Recognition of Replication Factor A Protein 3 by a Nanobody

A largely nonpolar surface offers a binder few charges to steer by, so recognition must draw on shape and on exposed backbone groups. Replication factor A protein 3 from Pezizomycotina posed this problem to a nanobody.

Target sequence: MADQTPRINAPLLEQFTHQTVRILGKVTQLRGEQATIDASGNINLHLNRDSHLTLNNAVEVIGKVNQDLSVRVLSSTDFGSNIDFTAADAVVDVTHRYKEIFYGED

Starting nanobody: QVQLQESGGGLVQAGGSLRLSCAASGSTFSPLIMGWYRQAPGKEREFVAAILIFGIANYADSVKGRFTISRDNAKNTVYLQMNSLKPEDTAVYYCAVVVLEGEPTLYWGQGTQVTVSS

Modelled complex:
């Protein structure tokens, strides 16, 4: 049984403070070491030097949720510009509802 | 009503390869999740691999590096490429999908036997 990093969006941030999470969102603002993604709400990201985000693309970040609900990025993966975010929100719901189907154990 | 058709199982020697396929029919929407699960005699069903509609995949530790899950959304079909097979991989392999039909709904296949001989 392997513990899996939970997949969340902005409405869930308060429930996961101080935890490492996965978030798929659209990059809406990118400035220096900071970015904003939209994942059913705006999430402020603190980037590291290995982060390579593209404005208007979808990105999956793995990061730690701070007390102020910003996320310190540990890693990121670009998913391009063709993500259906209605489906992305449904995926968040179903991976929490059907944990054994995607994560293997609950 | 979604129906799942599994194929590709069989008997193979240790070190060999098999490719499983599972086609989902009867839905106008691509499944949100497609996955493979296995059950050996006398054991509980266990997770093998799953893939999201966006192509993001997750694997059980026991199969990482040996198995590859993929999907073809145009055909609503999920695949499991199983390489470097071991006798411990012997099980009935089940396909499962989660489809959004008003609400998320889980469907299971009938299973296909994979037997790995030493």
């Amino acid at each position: 049984m392997a513990d899996q990093t939970p997949r969340i969006n902005a409405p869930l941030l308060e429930q996961f403070t101080h935890q490492t999470v996965r978030i798929l969102g659209k990059v809406t603002q990118l400035r220096g070491e900071q970015a904003t993604i939209d994942a059913s709400g705006n999430i402020n990201l603190h980037l590291n030097r290995d982060s390579h985000l593209t404005l208007n693309n979808a990105v999956e970040v793995i990061g730690k949720v701070n007390q102020d609900l910003s996320v310190r990025v540990l890693s990121s993966t670009d998913f391009g510009s063709n993500i259906d975010f209605t489906a992305a929100d449904a995926v968040v719901d179903v991976t929490h509802r059907y944990k054994e189907i995607f994560y293997g154990e609950d | 009503q979604v129906q799942l058709q599994e194929s590709g199982g069989g008997l193979v020697q240790a070190g060999g390869s098999l490719r499983l396929s599972c086609a989902a029919s009867g839905s106008t929407f691509s499944p949100l999740i497609m996955g493979w699960y296995r059950q050996a005699p006398g054991k509980e069903r266990e997770f093998v691999a799953a893939i999201l509609i966006f192509g993001i995949a997750n694997y059980a530790d026991s199969v990482k590096g040996r198995f590859t899950i993929s999907r073809d959304n145009a055909k609503n079909t999920v695949y499991l490429q199983m390489n470097s097979l071991k006798p411990e991989d012997t099980a009935v392999y089940y396909c499962a999908v989660v489809v959004l039909e008003g609400e998320p709904t889980l469907y299971w296949g009938q299973g296909t036997q994979v037997t790995v001989s030493s």

Residues are numbered sequentially along each chain, not by an antibody scheme. The target presented a helical face bearing Ala87, Ala90, Val91 and Val94, followed by Tyr98, Ile101 and Phe102, with Arg7 alongside. The nanobody covered this site with its three binding loops (CDRs) and part of its framework. All structures were generated by a model, and the effects on binding were predicted from them rather than measured.

Each mutant was compared with its parent, the best design up to that point. Mutated residues always belong to the nanobody, and their contact partners to the target.

With Ile33→Trp + Asn58→Ser + Val98→Met, predicted affinity fell sharply. In the parent, Ile33 in CDR1 and Val98 in CDR3 both lay against target Val94, while Asn58 in CDR2 hydrogen-bonded to the backbone of Phe102. The mutant could not be placed reliably, so crowding by the larger side chains and loss of that bond were only possible causes.

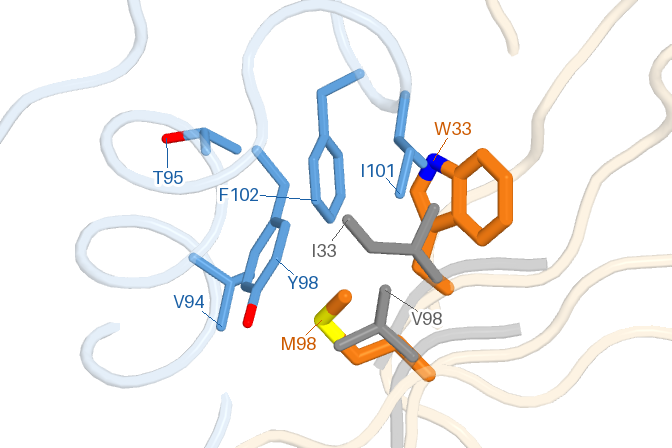
Ile33→Trp and Val98→Met near target Val94, Tyr98, Ile101 and Phe102, with old side chains gray, new ones orange and target residues blue. Dashes in these pictures mark polar contacts in a single prediction; the text goes by what most predictions agree on, which may be fewer bonds.

Adding Val98→Tyr + Leu106→Tyr was expected to make binding much weaker. Both original CDR3 residues touched the target's Tyr98, and Leu106 also met Ile101. No dependable complex emerged, perhaps because the rings did not fit spaces that had held aliphatic groups.

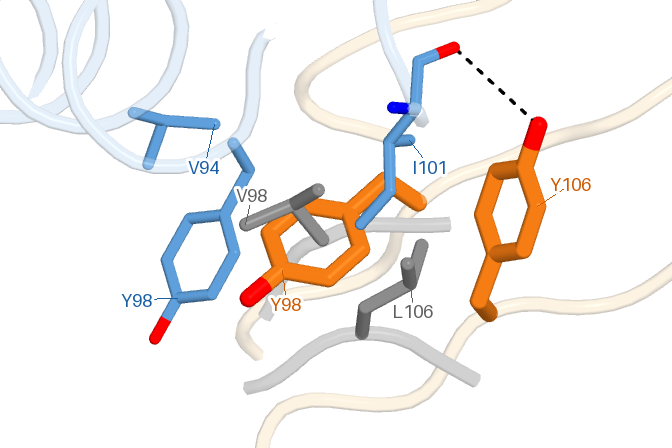
Val98→Tyr and Leu106→Tyr beside target Val94, Tyr98 and Ile101.

The Leu52→Trp + Phe54→Ile + Pro104→Met mutant greatly underperformed the parent in modelled binding. In CDR2, Leu52 had contacted Arg7, Val91 and Phe102, and Phe54 had nestled among Leu24, Ile83, Ala87, Ala88 and Val91. Pro104 in CDR3 had rested on Val94 and Arg97. The mutant's position was uncertain, suggesting that nonpolar character alone could not replace these shapes.

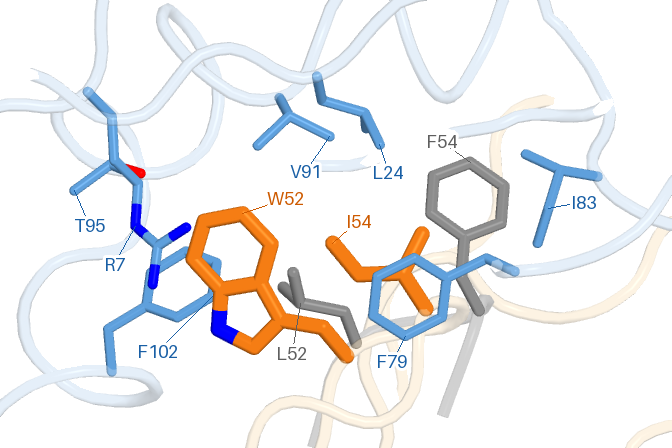
Phe54→Ile and Leu52→Trp with target Arg7, Leu24, Ile83, Val91 and Phe102.

For Ile56→Met + Asn58→Leu + Thr105→Met, the model indicated impaired binding. Ile56 in CDR2 had leaned on Phe79, whereas Thr105 in CDR3 only grazed Tyr98. Leucine cannot form the side-chain hydrogen bonds of asparagine, a plausible cost, although there was no trustworthy structure to confirm it.

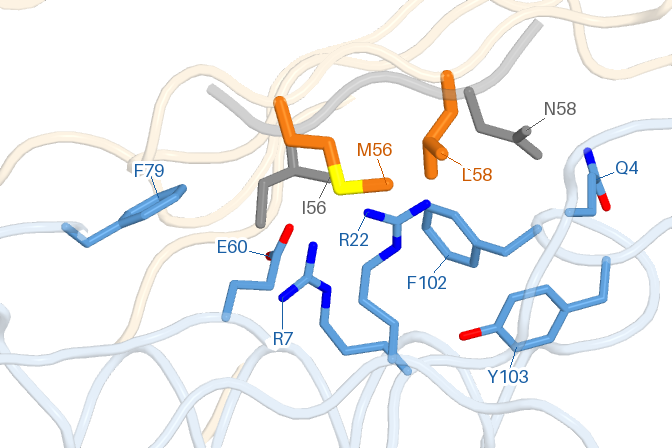
Ile56→Met and Asn58→Leu near target Arg7, Phe79 and Phe102.

Relative to the parent, Ile56→Lys + Pro104→Val + Leu106→Phe gave a far poorer predicted binder. It put a positive charge at a position that had touched Phe79, removed a proline whose backbone bonded to Tyr98, and enlarged a neighbour of Ile101. Any of these could have accounted for its unsettled binding mode.

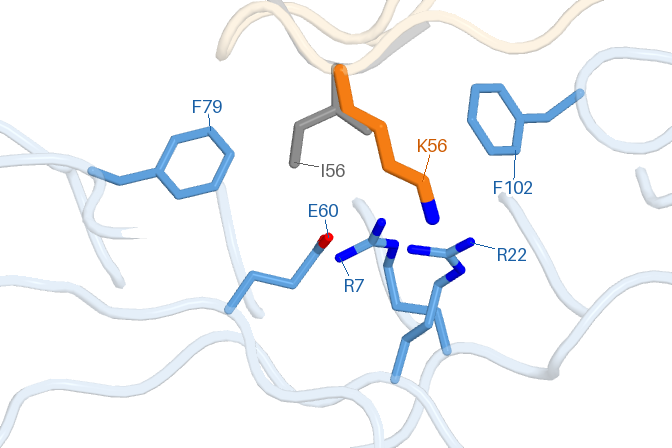
Ile56→Lys, with the mutant laid onto the parent's pose, near target Arg7, Arg22, Glu60 and Phe79.

With Ile53→Gln + Phe54→Ile, computed affinity dropped steeply, and no clear orientation was found. Ile53 in CDR2 had merely brushed Val91, so suspicion fell more on the loss of the broad Phe54 ring from beside Leu24 and Ile83, though the mutations were not tested apart.

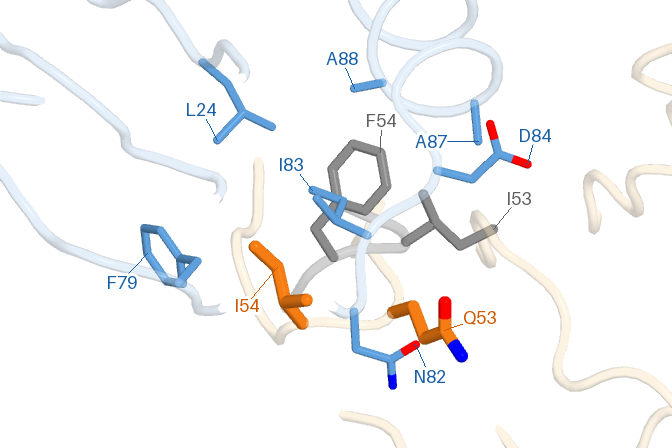
Phe54→Ile and Ile53→Gln with target Leu24, Ile83, Ala87 and Ala88.

Introducing Leu32→Asn + Leu52→Asp was predicted to weaken binding. Leu32 in CDR1 had covered Ala90, Val91 and Val94; asparagine kept Val91 and hydrogen-bonded to the Ala87 backbone. Asp52 formed a salt bridge with Arg7 but gave up Phe102. Elsewhere, the nanobody's Ile56 moved from Phe79 to Arg22, and its Asn58 lost the bond to Phe102. The new polar pairs apparently did not repay the lost contacts and the cost of shedding water.

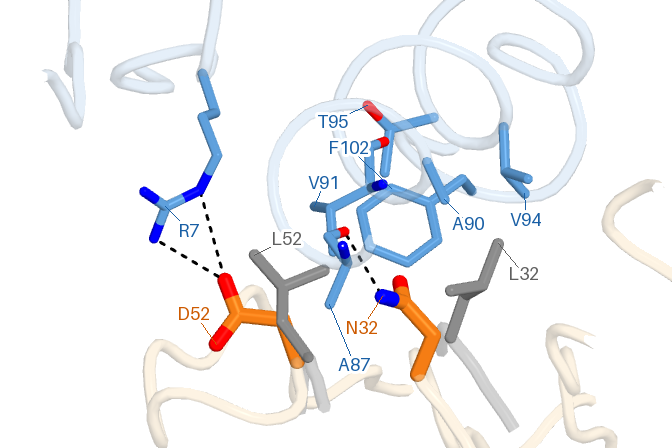
Leu32→Asn and Leu52→Asp among target Arg7, Ala87, Val91 and Phe102.

The Phe54→Val + Leu106→Val mutant fell far short of the parent in predicted binding and yielded no reliable complex. The shorter valines probably left gaps where Phe54 had reached Leu24 and Ile83, where Leu106 had spanned Tyr98 and Ile101, or in both places.

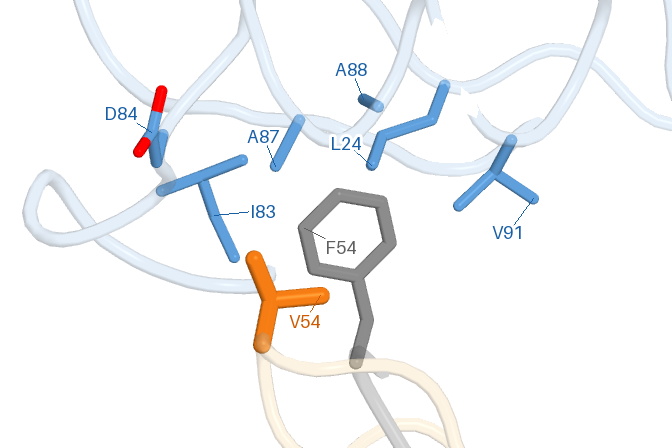
Phe54→Val with target Leu24, Ile83, Ala87, Ala88 and Val91.

Modelling of Asn58→Phe + Val98→Leu pointed to severely impaired binding, with the geometry left unresolved. A phenyl ring could not reproduce the hydrogen bond from Asn58 to Phe102, and leucine, branching farther out than valine, may have sat badly against target Val94 and Tyr98.

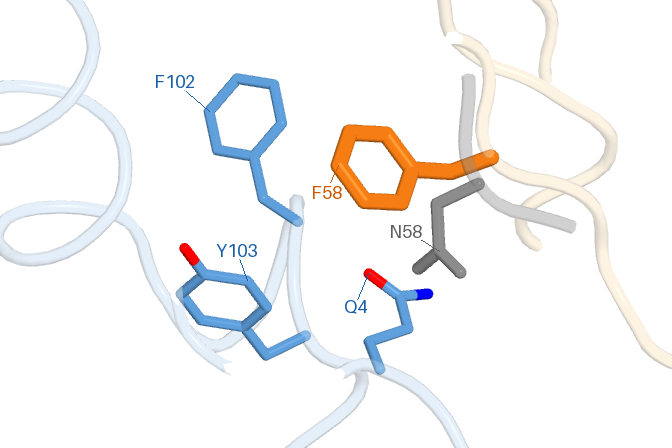
Asn58→Phe beside target Gln4, Phe102 and Tyr103.

Compared with the parent, Leu32→Glu + Phe54→Tyr + Leu100→Phe made a much poorer binder in the calculation. Leu100 in CDR3 had scarcely reached Ala90, but Leu32 and Phe54 had lain on the nonpolar surface around Val91. Burying a carboxylate or hydroxyl there might have been costly, although the mutant gave no firm structure to inspect.

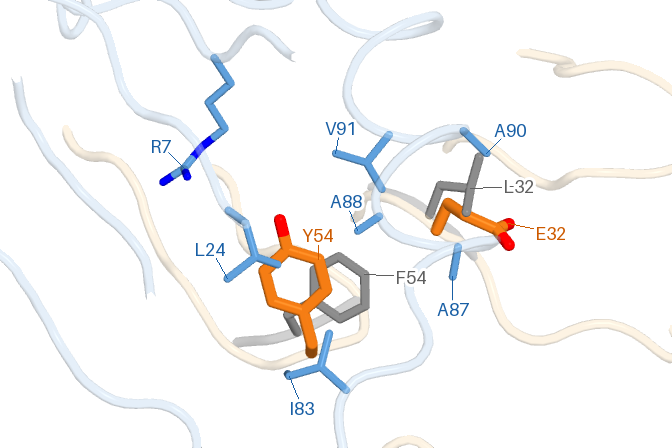
Phe54→Tyr and Leu32→Glu near target Leu24, Ile83, Ala90 and Val91.

With Phe29→Val + Leu52→Asn + Asn58→Ser, expected affinity declined greatly, and the nanobody's placement became doubtful. Phe29 in CDR1 had made no lasting contact. Leu52 and Asn58 had both touched Phe102, so a more polar residue at one position and a shorter one at the other may have loosened that hold.

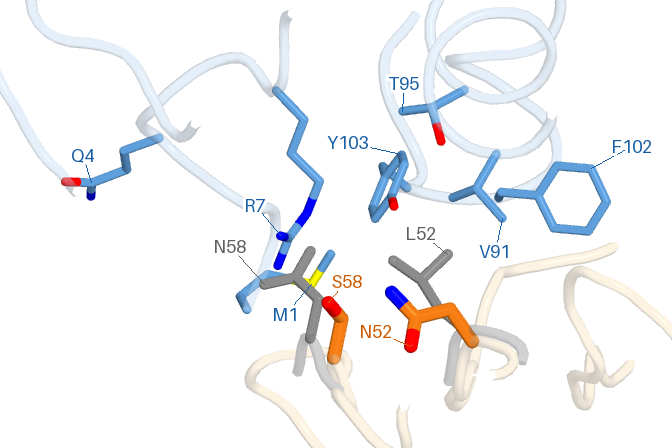
Leu52→Asn and Asn58→Ser with target Arg7, Val91 and Phe102.

Adding Ser30→Thr + Leu100→Ile + Glu101→Asp to the still unchanged starting design was predicted to tighten binding. Where Leu100 had only skimmed Ala90, isoleucine settled against Val94. Positions 30 in CDR1 and 101 in CDR3 had no persistent partner before or after. The nanobody's Ile33 also gained contact with Thr95, and its Asp61 bonded to the Met1 backbone. Better coverage of the helix may have helped, but no single mutation could be credited. This mutant became the parent.

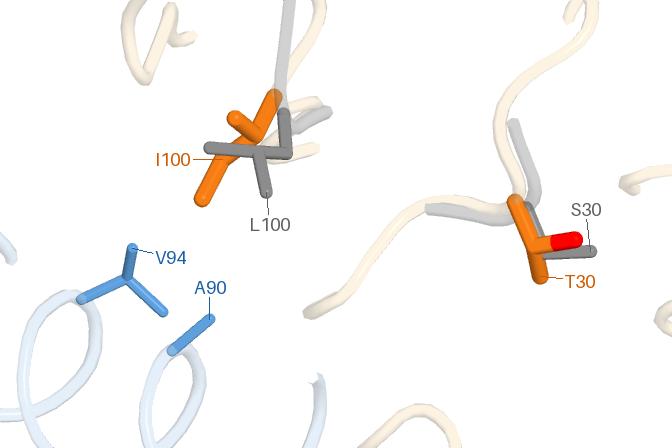
Leu100→Ile and Ser30→Thr with target Ala90 and Val94.

The Ile56→Phe + Asn58→Arg + Leu106→Ala mutant trailed this parent in computed binding. Arg58 kept the bonds that asparagine now made to the backbones of Asp3 and Phe102, and also bonded to that of Tyr103. However, Phe56 exchanged Arg7 and Phe79 for Arg22 and Phe102, and Ala106 no longer reached Ile101. Lost packing may have outweighed the added hydrogen bonding.

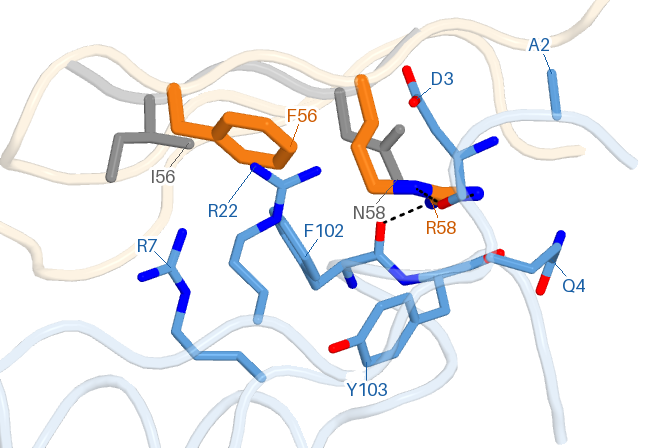
Asn58→Arg and Ile56→Phe near target Asp3, Arg22, Phe102 and Tyr103.

For Val98→Ile + Thr105→His, the model indicated improved binding. Ile98 retained target Val94 and Tyr98 and extended to Ile101, while His105 lost threonine's faint contact with Tyr98. The gain came even though the nanobody's Ile33 withdrew from Thr95 and Ile101 and its Asp61 lost the bond to Met1. Unlike the methionine, tyrosine and leucine tried at position 98, isoleucine keeps valine's β-branch, and so may have filled space without disturbing the fit. Both mutations were carried forward.

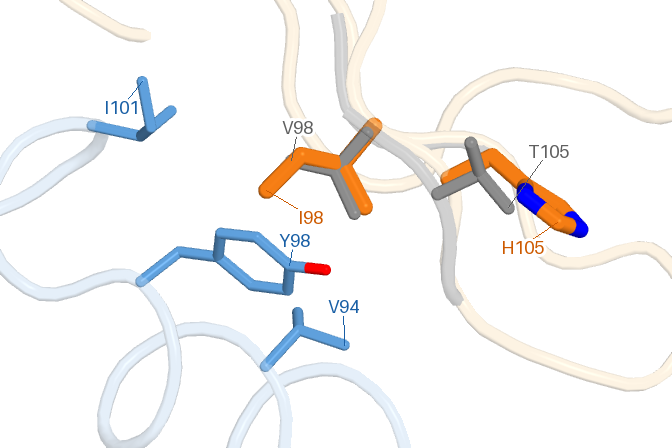
Val98→Ile and Thr105→His beside target Val94, Tyr98 and Ile101.

Relative to that parent, Tyr59→His + Val99→Ile produced a better predicted binder. Tyr59 in CDR2 had lightly touched Met1, Ala2 and Asp3, histidine grazed only Ala2, and position 99 in CDR3 had no stable contact in either form. The contacts did not explain the gain. Both mutations were kept.

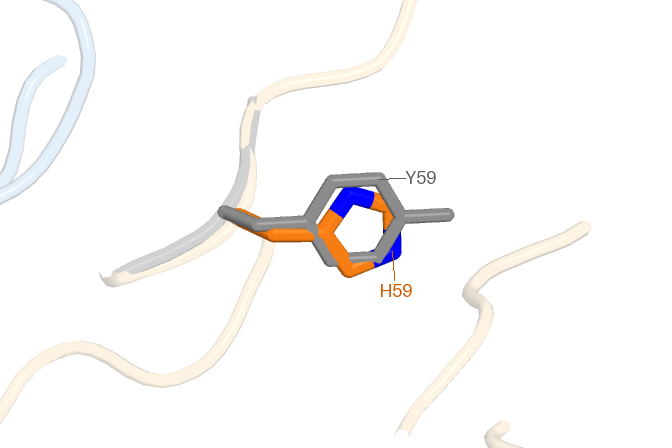
Tyr59→His, with no target residue close enough to be drawn.

With Ile53→Tyr + Leu106→Ile, predicted affinity fell a long way, and the parent was retained. Ile53 had sat at the fringe of Ala87 and Val91, and Leu106 against Tyr98 and Ile101. Without a credible complex, the bulk of tyrosine and the shifted branch of isoleucine both remained possible causes.

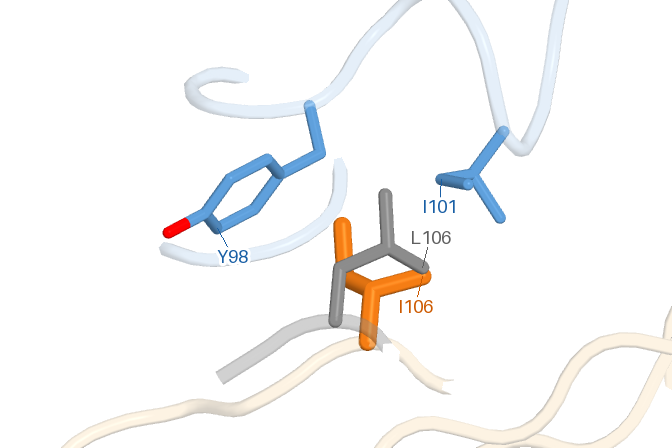
Leu106→Ile beside target Tyr98 and Ile101.

The best design combined Ser30→Thr + Tyr59→His + Val98→Ile + Val99→Ile + Leu100→Ile + Glu101→Asp + Thr105→His. It was predicted to bind far better than the starting nanobody, through a confidently modelled interface.

Final sequence: QVQLQESGGGLVQAGGSLRLSCAASGSTFTPLIMGWYRQAPGKEREFVAAILIFGIANHADSVKGRFTISRDNAKNTVYLQMNSLKPEDTAVYYCAVIIIDGEPHLYWGQGTQVTVSS

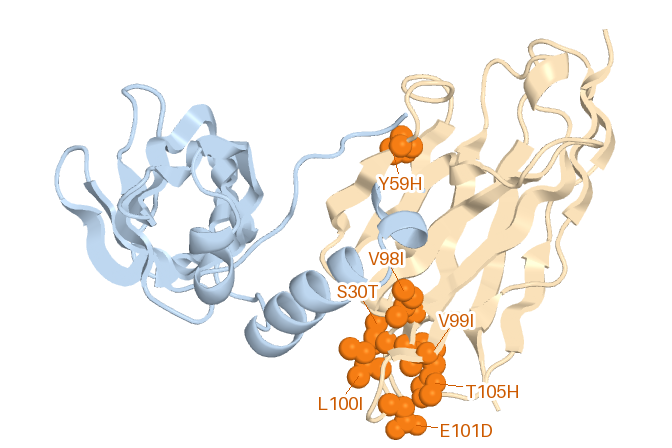
The whole final complex, with the target pale blue, the nanobody pale orange and side chains that differ from the start as orange spheres.

The predictions favored a nonpolar binder surface of closely matched shape. Leu32 and Ile33 covered the target helix around Val94, Leu52 spanned Arg7, Val91 and Phe102, the Phe54 ring lay by Leu24 and Ile83, and Ile56 met Phe79. In CDR3, β-branched Ile98, Pro104 and Leu106 together covered target Val94, Tyr98 and Ile101. The framework supplied aromatic packing on Ile101 through Tyr37, Phe47 and Trp108, which were never varied. The binder's hydrogen bonds, from Tyr37, Asn58 and Asp61, went to the target's backbone.

The predictions disfavored mutants that put polar groups at binder positions 32 and 52, or that replaced Phe54, Ile56, Asn58, Pro104 or Leu106, even when a salt bridge or further hydrogen bonds appeared. Because mutations always came in groups, these were patterns rather than isolated effects. What fared best was to preserve the central contacts and make modest changes, often to isoleucine, in and around them.